The target is a PKD domain-containing protein.

Target sequence: MNRPHWTHHSLGVPPTGIQRYEWTFSDGTTASGPNVTRSYPQPGFYSEVLKVTDKVGNVDYDFAELQVLDPRRPDQYVPGIHATYWPTLDNRVGQPMTFKVRSYLKPDGNEVWDFGDGSPPVSVKSDGNADPQAKDGYAVTHPTFKQLGHYLVRVQRKDKTGLTATARLHVRIAAE

Starting binder sequence: MKEGAKFTIDAELLQAAKALAREIAKKNKFKNYQAKVVLRPDGTVVIYLTGKDEDDEDPDVFVVEPKGNRFKIKEI

Modelled complex:
């Protein structure tokens, strides 16, 4: 798909089945409701958590990922991060999974995984390659989840200036 | 930055962008995928699709421009 296409999608009203919108932000604050306005005093790559609960009590999670730039320095370095996991379907208790991460534009520092399952953080080191077309550069870890549920996995890198890049992944684990 | 960049974060836009990602995955016949939605300061939305197999690391990237209640999409 190499050129713009019109697609039939609506930005319409909220789904009629949603009872609650709950936000958890990187600074530890929270909010309710479908709209939030926030100020970000530092540039960075942020991943803010949205929890939606439908009228029958089902829960789902999304992440508002924000690339925050200083508007007076549009060419300023801002750390970047990308994370993924495999498999993306049918994960069950006790099955190992593959989690991969790379940072962009910074060769120093580590990425720190928090799997949200009570296990200790896992520190890895990607090569930090600035070239987005490089075929290598990912650091890999293989956690196993011991209980069913929803996990909000976080991986974060701080650069030497204190700026952060955060990615989050939503993992669903079913019973064996 | 003194006052910081301001973002209005809209759950309905986020959910609509995730629904668009699902339609893109369906059209491309991806059974496995993970979608991320990134909001840029200029109001554009970027969708990243990855995780299509065990070795799939770099995402397919789609830039999405909302136009009223519709979208303009470009793959990068």
């Amino acid at each position: 798909m190499n050129r713009p296409h019109w697609t039939h999608h609506s930005l319409g009203v909220p789904p009629t089945g949603i009872q609650r919108y709950e936000w958890t932000f990187s600074d530890g604050t929270t909010a309710s409701g479908p709209n939030v306005t926030r100020s970000y005093p530092q540039p960075g790559f942020y991943s803010e958590v949205l929890k939606v609960t439908d009228k029958v009590g089902n829960v789902d999670y999304d992440f508002a990922e924000l690339q925050v730039l200083d508007p007076r320095r549009p060419d300023q370095y801002v750390p970047g991060i990308h994370a993924t996991y495999w498999p993306t379907l049918d994960n069950r208790v006790g099955q190992p999974m593959t989690f991969k991460v790379r940072s962009y534009l910074k060769p120093d520092g580590n990425e720190v995984w928090d799997f949200g399952d009570g296990s200790p953080p896992v520190s890895v080191k990607s090569d930090g390659n600035a070239d987005p077309q490089a075929k290598d550069g990912y650091a890999v870890t293989h956690p196993t989840f011991k209980q069913l549920g929803h996990y909000l996995v976080r991986v974060q890198r701080k650069d030497k200036t204190g700026l952060t890049a955060t990615a989050r992944l939503h993992v669903r684990i079913a019973a064996e | 930055m003194k006052e910081g960049a301001k973002f209005t974060i809209d759950a309905e836009l986020l959910q609509a962008a995730k629904a668009l990602a699902r339609e893109i995955a369906k059209k491309n016949k991806f059974k496995n995928y993970q979608a991320k939605v990134v909001l840029r300061p200029d109001g554009t939305v970027v969708i990243y699709l990855t995780g299509k197999d065990e070795d799939d690391e770099d995402p397919d990237v789609f830039v999405v421009e909302p136009k009223g209640n519709r979208f303009k999409i470009k793959e990068i």

All structures and binding effects described here are computational predictions rather than experimental measurements.

## Trial 1

The binder receives Phe7His, Lys18Glu and Gln34Lys. Phe7, on its first strand, touches target Tyr40, Leu66 and Val68; helical Lys18 forms a salt bridge with target Asp62; second-strand Gln34 contacts target Tyr85. Computed binding goes down, so the starting design remains the current lead. The binder shifts, His7 loses Leu66, and Glu18 sits near Asp62, suggesting poorer packing and charge repulsion.

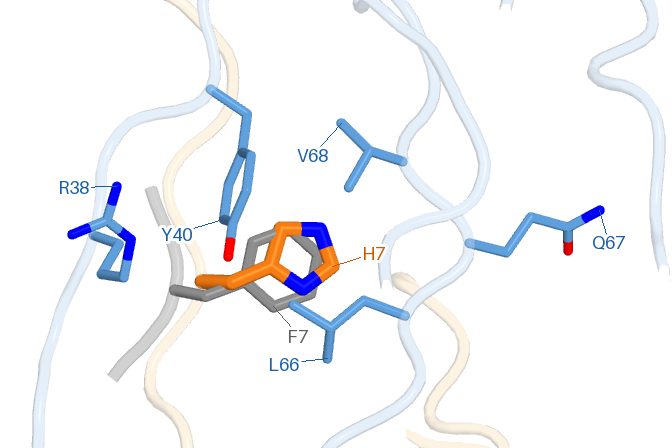
Phe7His near target Tyr40, Leu66 and Val68, with the old side chain gray, the new one orange and target residues blue. The close-ups each come from a single predicted structure, whose polar contacts are dashed; only those that persist from model to model count as bonds in the text.

## Trial 2

Leu14Met and Glu23Lys alter the helix, where Leu14 rests against target Asp62, Phe63 and Ala64, and Glu23 grazes target His9. Predicted binding is about the same, and the edits are dropped. Met14 trades target Phe63 for Trp23, apparently an even hydrophobic exchange.

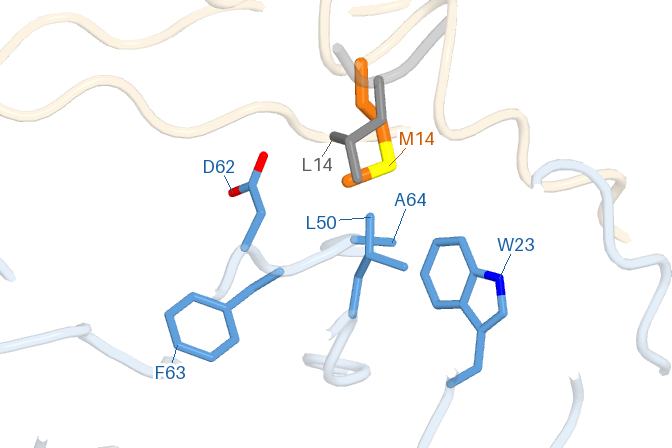
Leu14Met near target Trp23, Phe63 and Ala64.

## Trial 3

Ala16Leu in the helix and Arg40Gln in the second strand replace residues that brush target Leu11 and Gln67, respectively. The variant ranks about level with the current lead, which stays. Leu16 reaches target His9, but lost contacts with Gln67 may offset this.

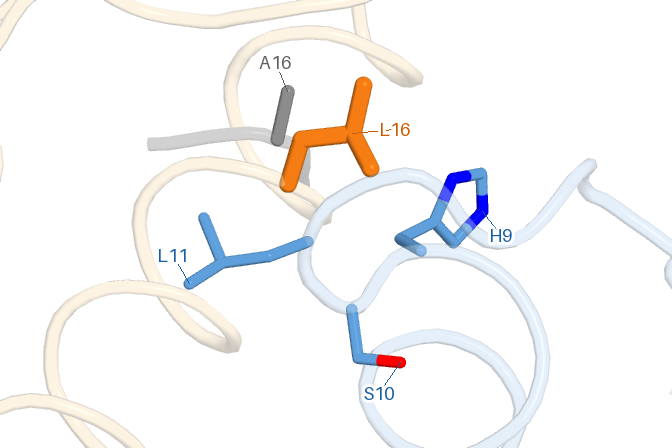
Ala16Leu beside target His9 and Leu11.

## Trial 4

Thr8Glu and Ile9Leu change the first strand, and Lys18Arg the helix. Thr8 hydrogen-bonds to target Thr37, Ile9 touches target Trp23 and pairs with the Val36 backbone, and Lys18 bridges to target Asp62. The edits are predicted to strengthen binding, and this becomes the current lead. Leu9 adds side-chain contacts with target Phe25, Val36 and Leu66, while Glu8 and Arg18 preserve the polar interactions. Leucine may fill this hydrophobic site better, though no edit is isolated.

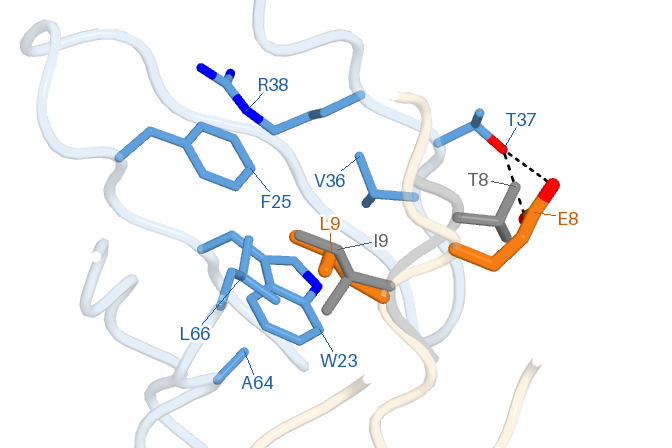
Ile9Leu and Thr8Glu near target Trp23, Phe25, Val36, Thr37 and Leu66.

## Trial 5

Glu3Asp and Asp56Glu exchange acidic loop residues. Glu3 has no lasting partner, and Asp56 skims target Thr84. Computed binding hardly moves, and neither edit is kept. Glu56 hydrogen-bonds to target Lys100 through its backbone; both edits conserve charge, which may explain the indifference.

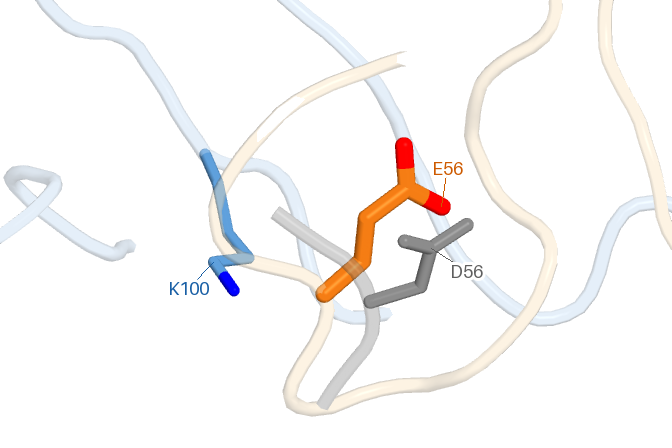
Asp56Glu beside target Lys100.

## Trial 6

Next come Glu8Ser, Arg22Pro and Gln34Arg. Glu8 hydrogen-bonds to target Thr37, helical Arg22 brushes target His9 through Leu11, and Gln34 lies against target Tyr85 and Leu169. The variant ranks far worse and is discarded. The binder moves, and the new residues make faint contact at most. Proline, lacking a backbone NH, may disrupt the helix, although the other edits could contribute.

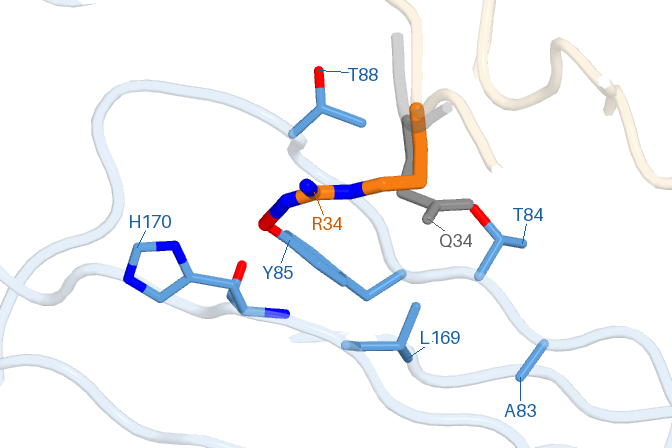
Gln34Arg near target Thr84, Tyr85 and Leu169.

## Trial 7

Arg18Glu reverses the charge facing target Asp62. Glu54Met replaces a loop residue that touches target Trp86 and hydrogen-bonds to target Thr98 and, through its backbone, Lys100. The pair is expected to reduce affinity sharply and is rejected. In a shifted pose, Glu18 meets target Thr7 and Met54 has no stable partner. Losing both the salt bridge and the loop contacts is a likely cause.

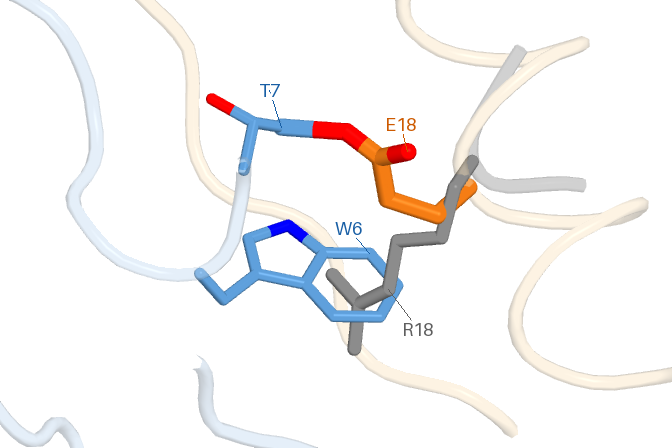
Arg18Glu near target Trp6 and Thr7, with the old binder overlaid on the new pose.

## Trial 8

Glu12Arg replaces a helical residue salt-bridged to target Arg3, and Arg70Trp a fifth-strand residue grazing target Pro4. Predicted affinity is essentially unchanged, so the current lead stays. The salt bridge disappears while Trp70 meets target Trp6, perhaps in compensation.

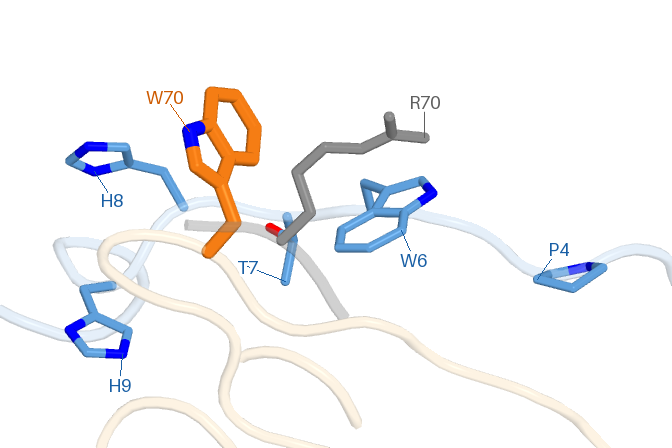
Arg70Trp near target Pro4 and Trp6.

## Trial 9

Tyr33Leu, Gly51Asn and Glu54Ile all fall in loops. The Tyr33 backbone hydrogen-bonds to target Thr88, Gly51 lightly touches the target around Tyr85, and Glu54 engages target Trp86, Thr98 and Lys100. Computed binding goes down, and the edits are dropped. The binder shifts and none of the new residues holds a contact, suggesting that these loops help position it.

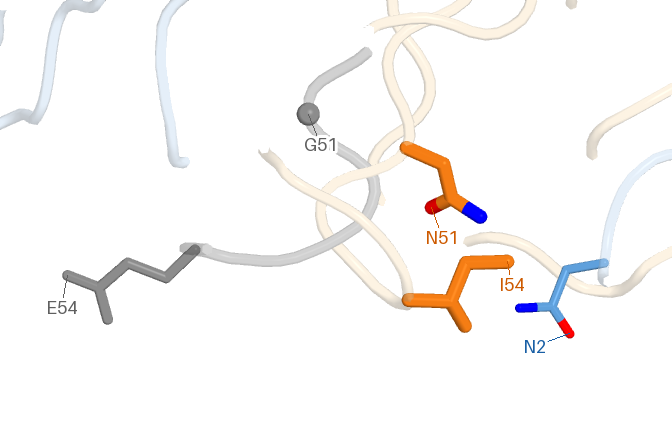
Glu54Ile and Gly51Asn with target Asn2, the old binder overlaid on the new pose.

## Trial 10

Glu3Gln, Ala16Arg and Phe71Val are combined. Glu3 has no regular partner, helical Ala16 touches target Trp6, and fifth-strand Phe71 touches target Pro4 and Trp6. The set is predicted to weaken binding greatly and is discarded. The pose changes, with Arg16 and Val71 disengaged. Adding charge and removing an aromatic ring probably spoil the packing around Trp6.

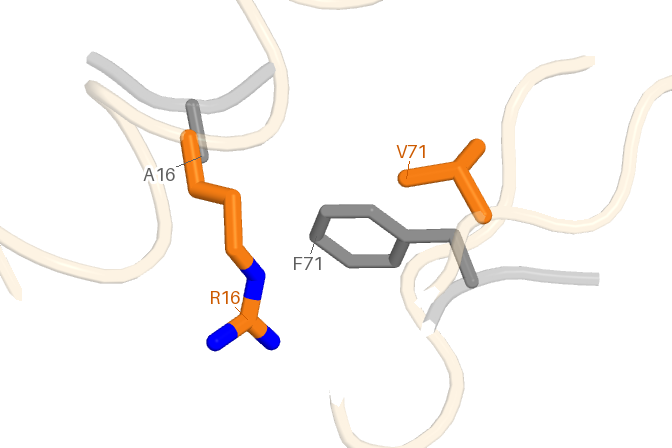
Phe71Val and Ala16Arg, with the old binder overlaid on the new pose and no target residue close enough to draw.

## Trial 11

Gly4Leu and Asp53Met replace loop residues that skim target Ser39 through Pro41 and target Trp86, respectively. The variant ranks worse and is set aside. Leu4 gains contacts including target Pro41 and Pro43, but Met53 finds no partner and binder Asn32 loses its hydrogen bonds to target Thr88. Losses elsewhere may outweigh the new packing.

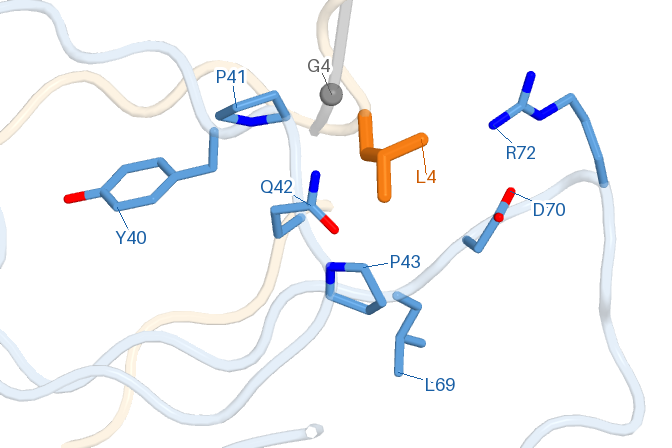
Gly4Leu near target Tyr40, Pro41 and Pro43.

## Trial 12

Leu9Glu, Gln34Arg and Glu54Gln alter residues touching the target's Trp23 hydrophobic site, Tyr85 and Trp86, respectively. Computed binding goes down steeply, and the current lead stands. The variant cannot be placed reliably, so its contacts are unknown. Burying a charge at binder position 9 is a plausible penalty, though not separable from the other edits.

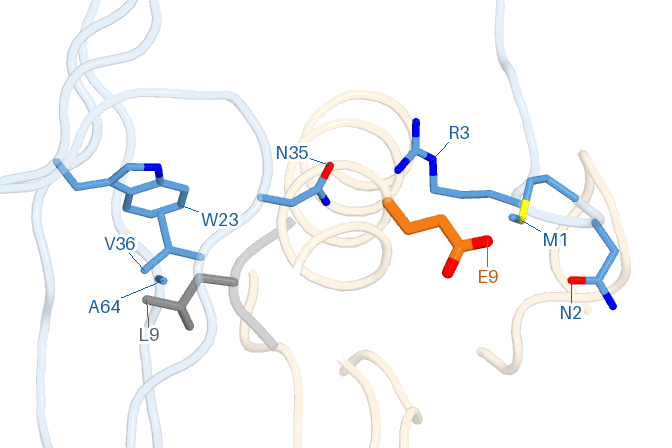
Leu9Glu overlaid on the earlier pose, near target Trp23, Val36 and Ala64.

## Trial 13

Asn69Glu and Arg70Tyr, where a loop enters the fifth strand, replace residues that only brush the target around Pro4. The ranking is about the same, and neither is kept. Neither new residue holds a contact, consistent with peripheral positions.

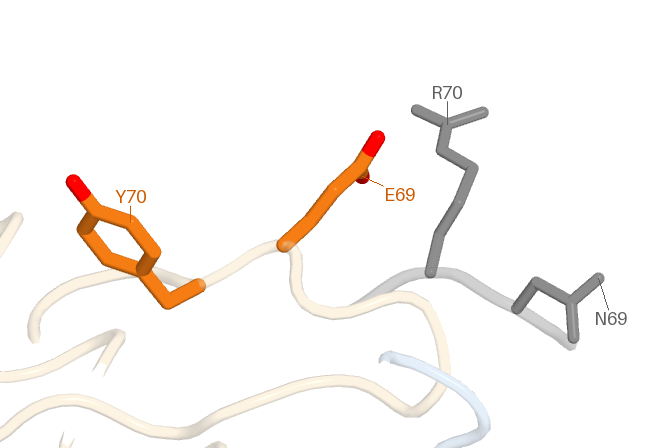
Asn69Glu and Arg70Tyr, with the old binder overlaid on the new pose and no target residue within drawing range.

## Trial 14

Asp53Glu and Asp55Glu lengthen loop residues that graze target Trp86 and Lys100, respectively. The pair is expected to reduce affinity and is dropped. Glu55 reaches Trp86, but binder Val37 loses its backbone hydrogen bond to target Glu65. The local contacts do not readily explain the result.

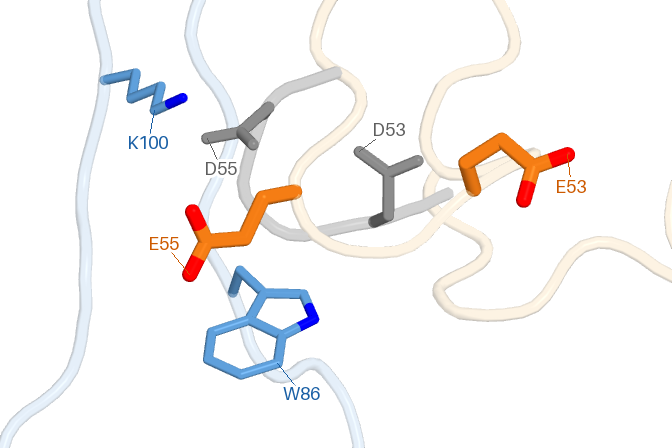
Asp55Glu and Asp53Glu with target Trp86 and Lys100.

## Trial 15

Lys2Arg, Leu9Lys and Arg70Tyr come together. Lys2 and Arg70 lightly touch target Arg72 and Pro4, respectively, while Leu9 occupies the hydrophobic site. The variant ranks far worse and is rejected. No dependable pose emerges. Since Arg70Tyr is tolerated in trial 13 and Lys2Arg conserves charge, suspicion again falls on a charge at position 9.

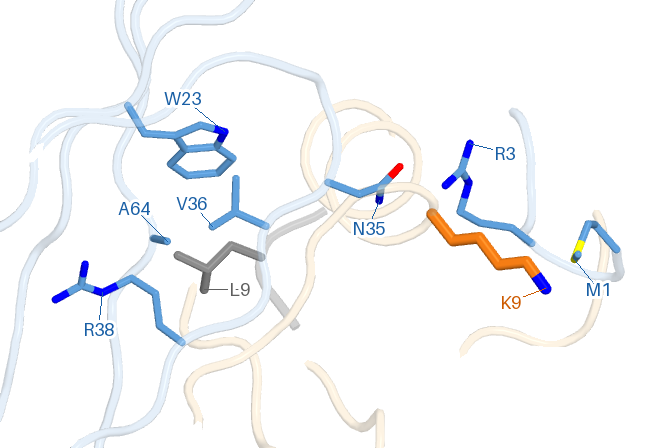
Leu9Lys overlaid on the earlier pose, near target Trp23, Val36 and Arg38.

## Trial 16

Ala35Tyr and Val38Phe enlarge second-strand residues. Ala35 has no persistent contact, and Val38 rests against target Phe45 and Glu65. Computed binding goes up, making this the current lead. Tyr35 hydrogen-bonds to target Asp62, Phe38 keeps valine's partners, and binder Arg18 adds a salt bridge to target Asp60 and a hydrogen bond to the target's Tyr61 backbone. The richer polar network, the aromatic packing or both may be responsible.

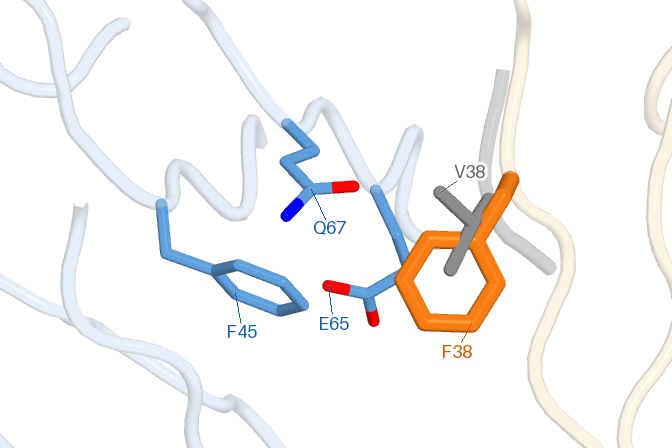
Val38Phe near target Phe45, Glu65 and Gln67.

## Trial 17

Lys2Ala, Gly4Lys and Glu57Gln alter loops. Lys2 and Gly4 brush the target around Pro41; Glu57 forms a salt bridge with target Lys100 and backbone hydrogen bonds to target His82 and Tyr138. The edits are predicted to weaken binding and are not kept. Lys4 settles against target Ser39 and Pro41, but Gln57 retains only glancing contacts, so losing the acidic anchor may be the cost.

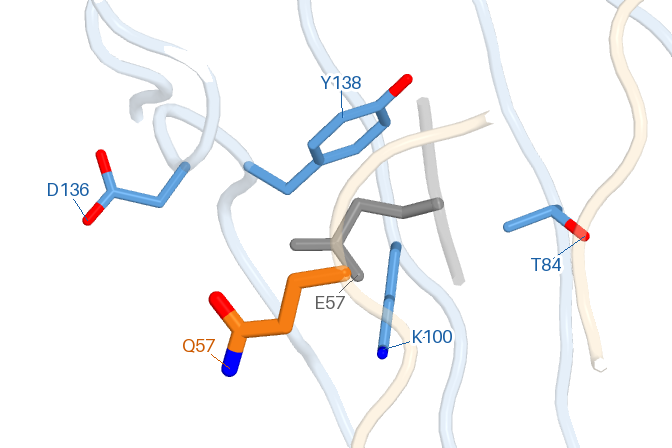
Glu57Gln near target Lys100 and Tyr138.

## What the target wants

The best design comes from trial 16 and carries Thr8Glu, Ile9Leu, Lys18Arg, Ala35Tyr and Val38Phe. It ranks far better than the start, with a confidently predicted interface.

Final binder sequence: MKEGAKFELDAELLQAARALAREIAKKNKFKNYQYKVFLRPDGTVVIYLTGKDEDDEDPDVFVVEPKGNRFKIKEI

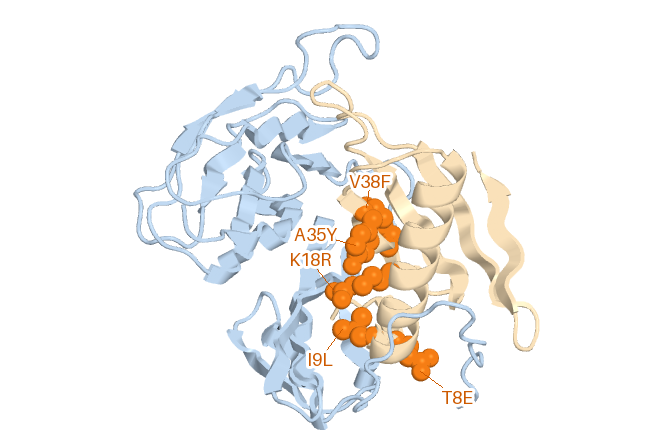
The final complex, with the target pale blue, the binder pale orange and side chains changed from the start as orange spheres.

The predictions favor backbone pairing of the binder's first strand with target Val36, Arg38 and Tyr40, and of its second strand with target Glu65. Hydrophobic side chains accompany this pairing: binder Phe7 against target Tyr40, Leu9 against target Trp23 and Phe25, and Phe38 against target Phe45. Leucine or methionine suits binder position 14, and nonpolar residues at 16 and 71 cover target Trp6.

Among polar contacts, the predictions favor a positive residue at binder position 18 and a hydrogen-bonding tyrosine at 35, both facing target Asp62, with glutamates at 54 and 57 near target Lys100. They disfavor variants with charge at 9, an acid at 18, proline in the helix, a basic residue at 34, Arg16 combined with Val71, or replacements of binder Gly4, Asp53, Glu54 or Glu57. Because every trial combines edits, these single-position preferences remain inferences.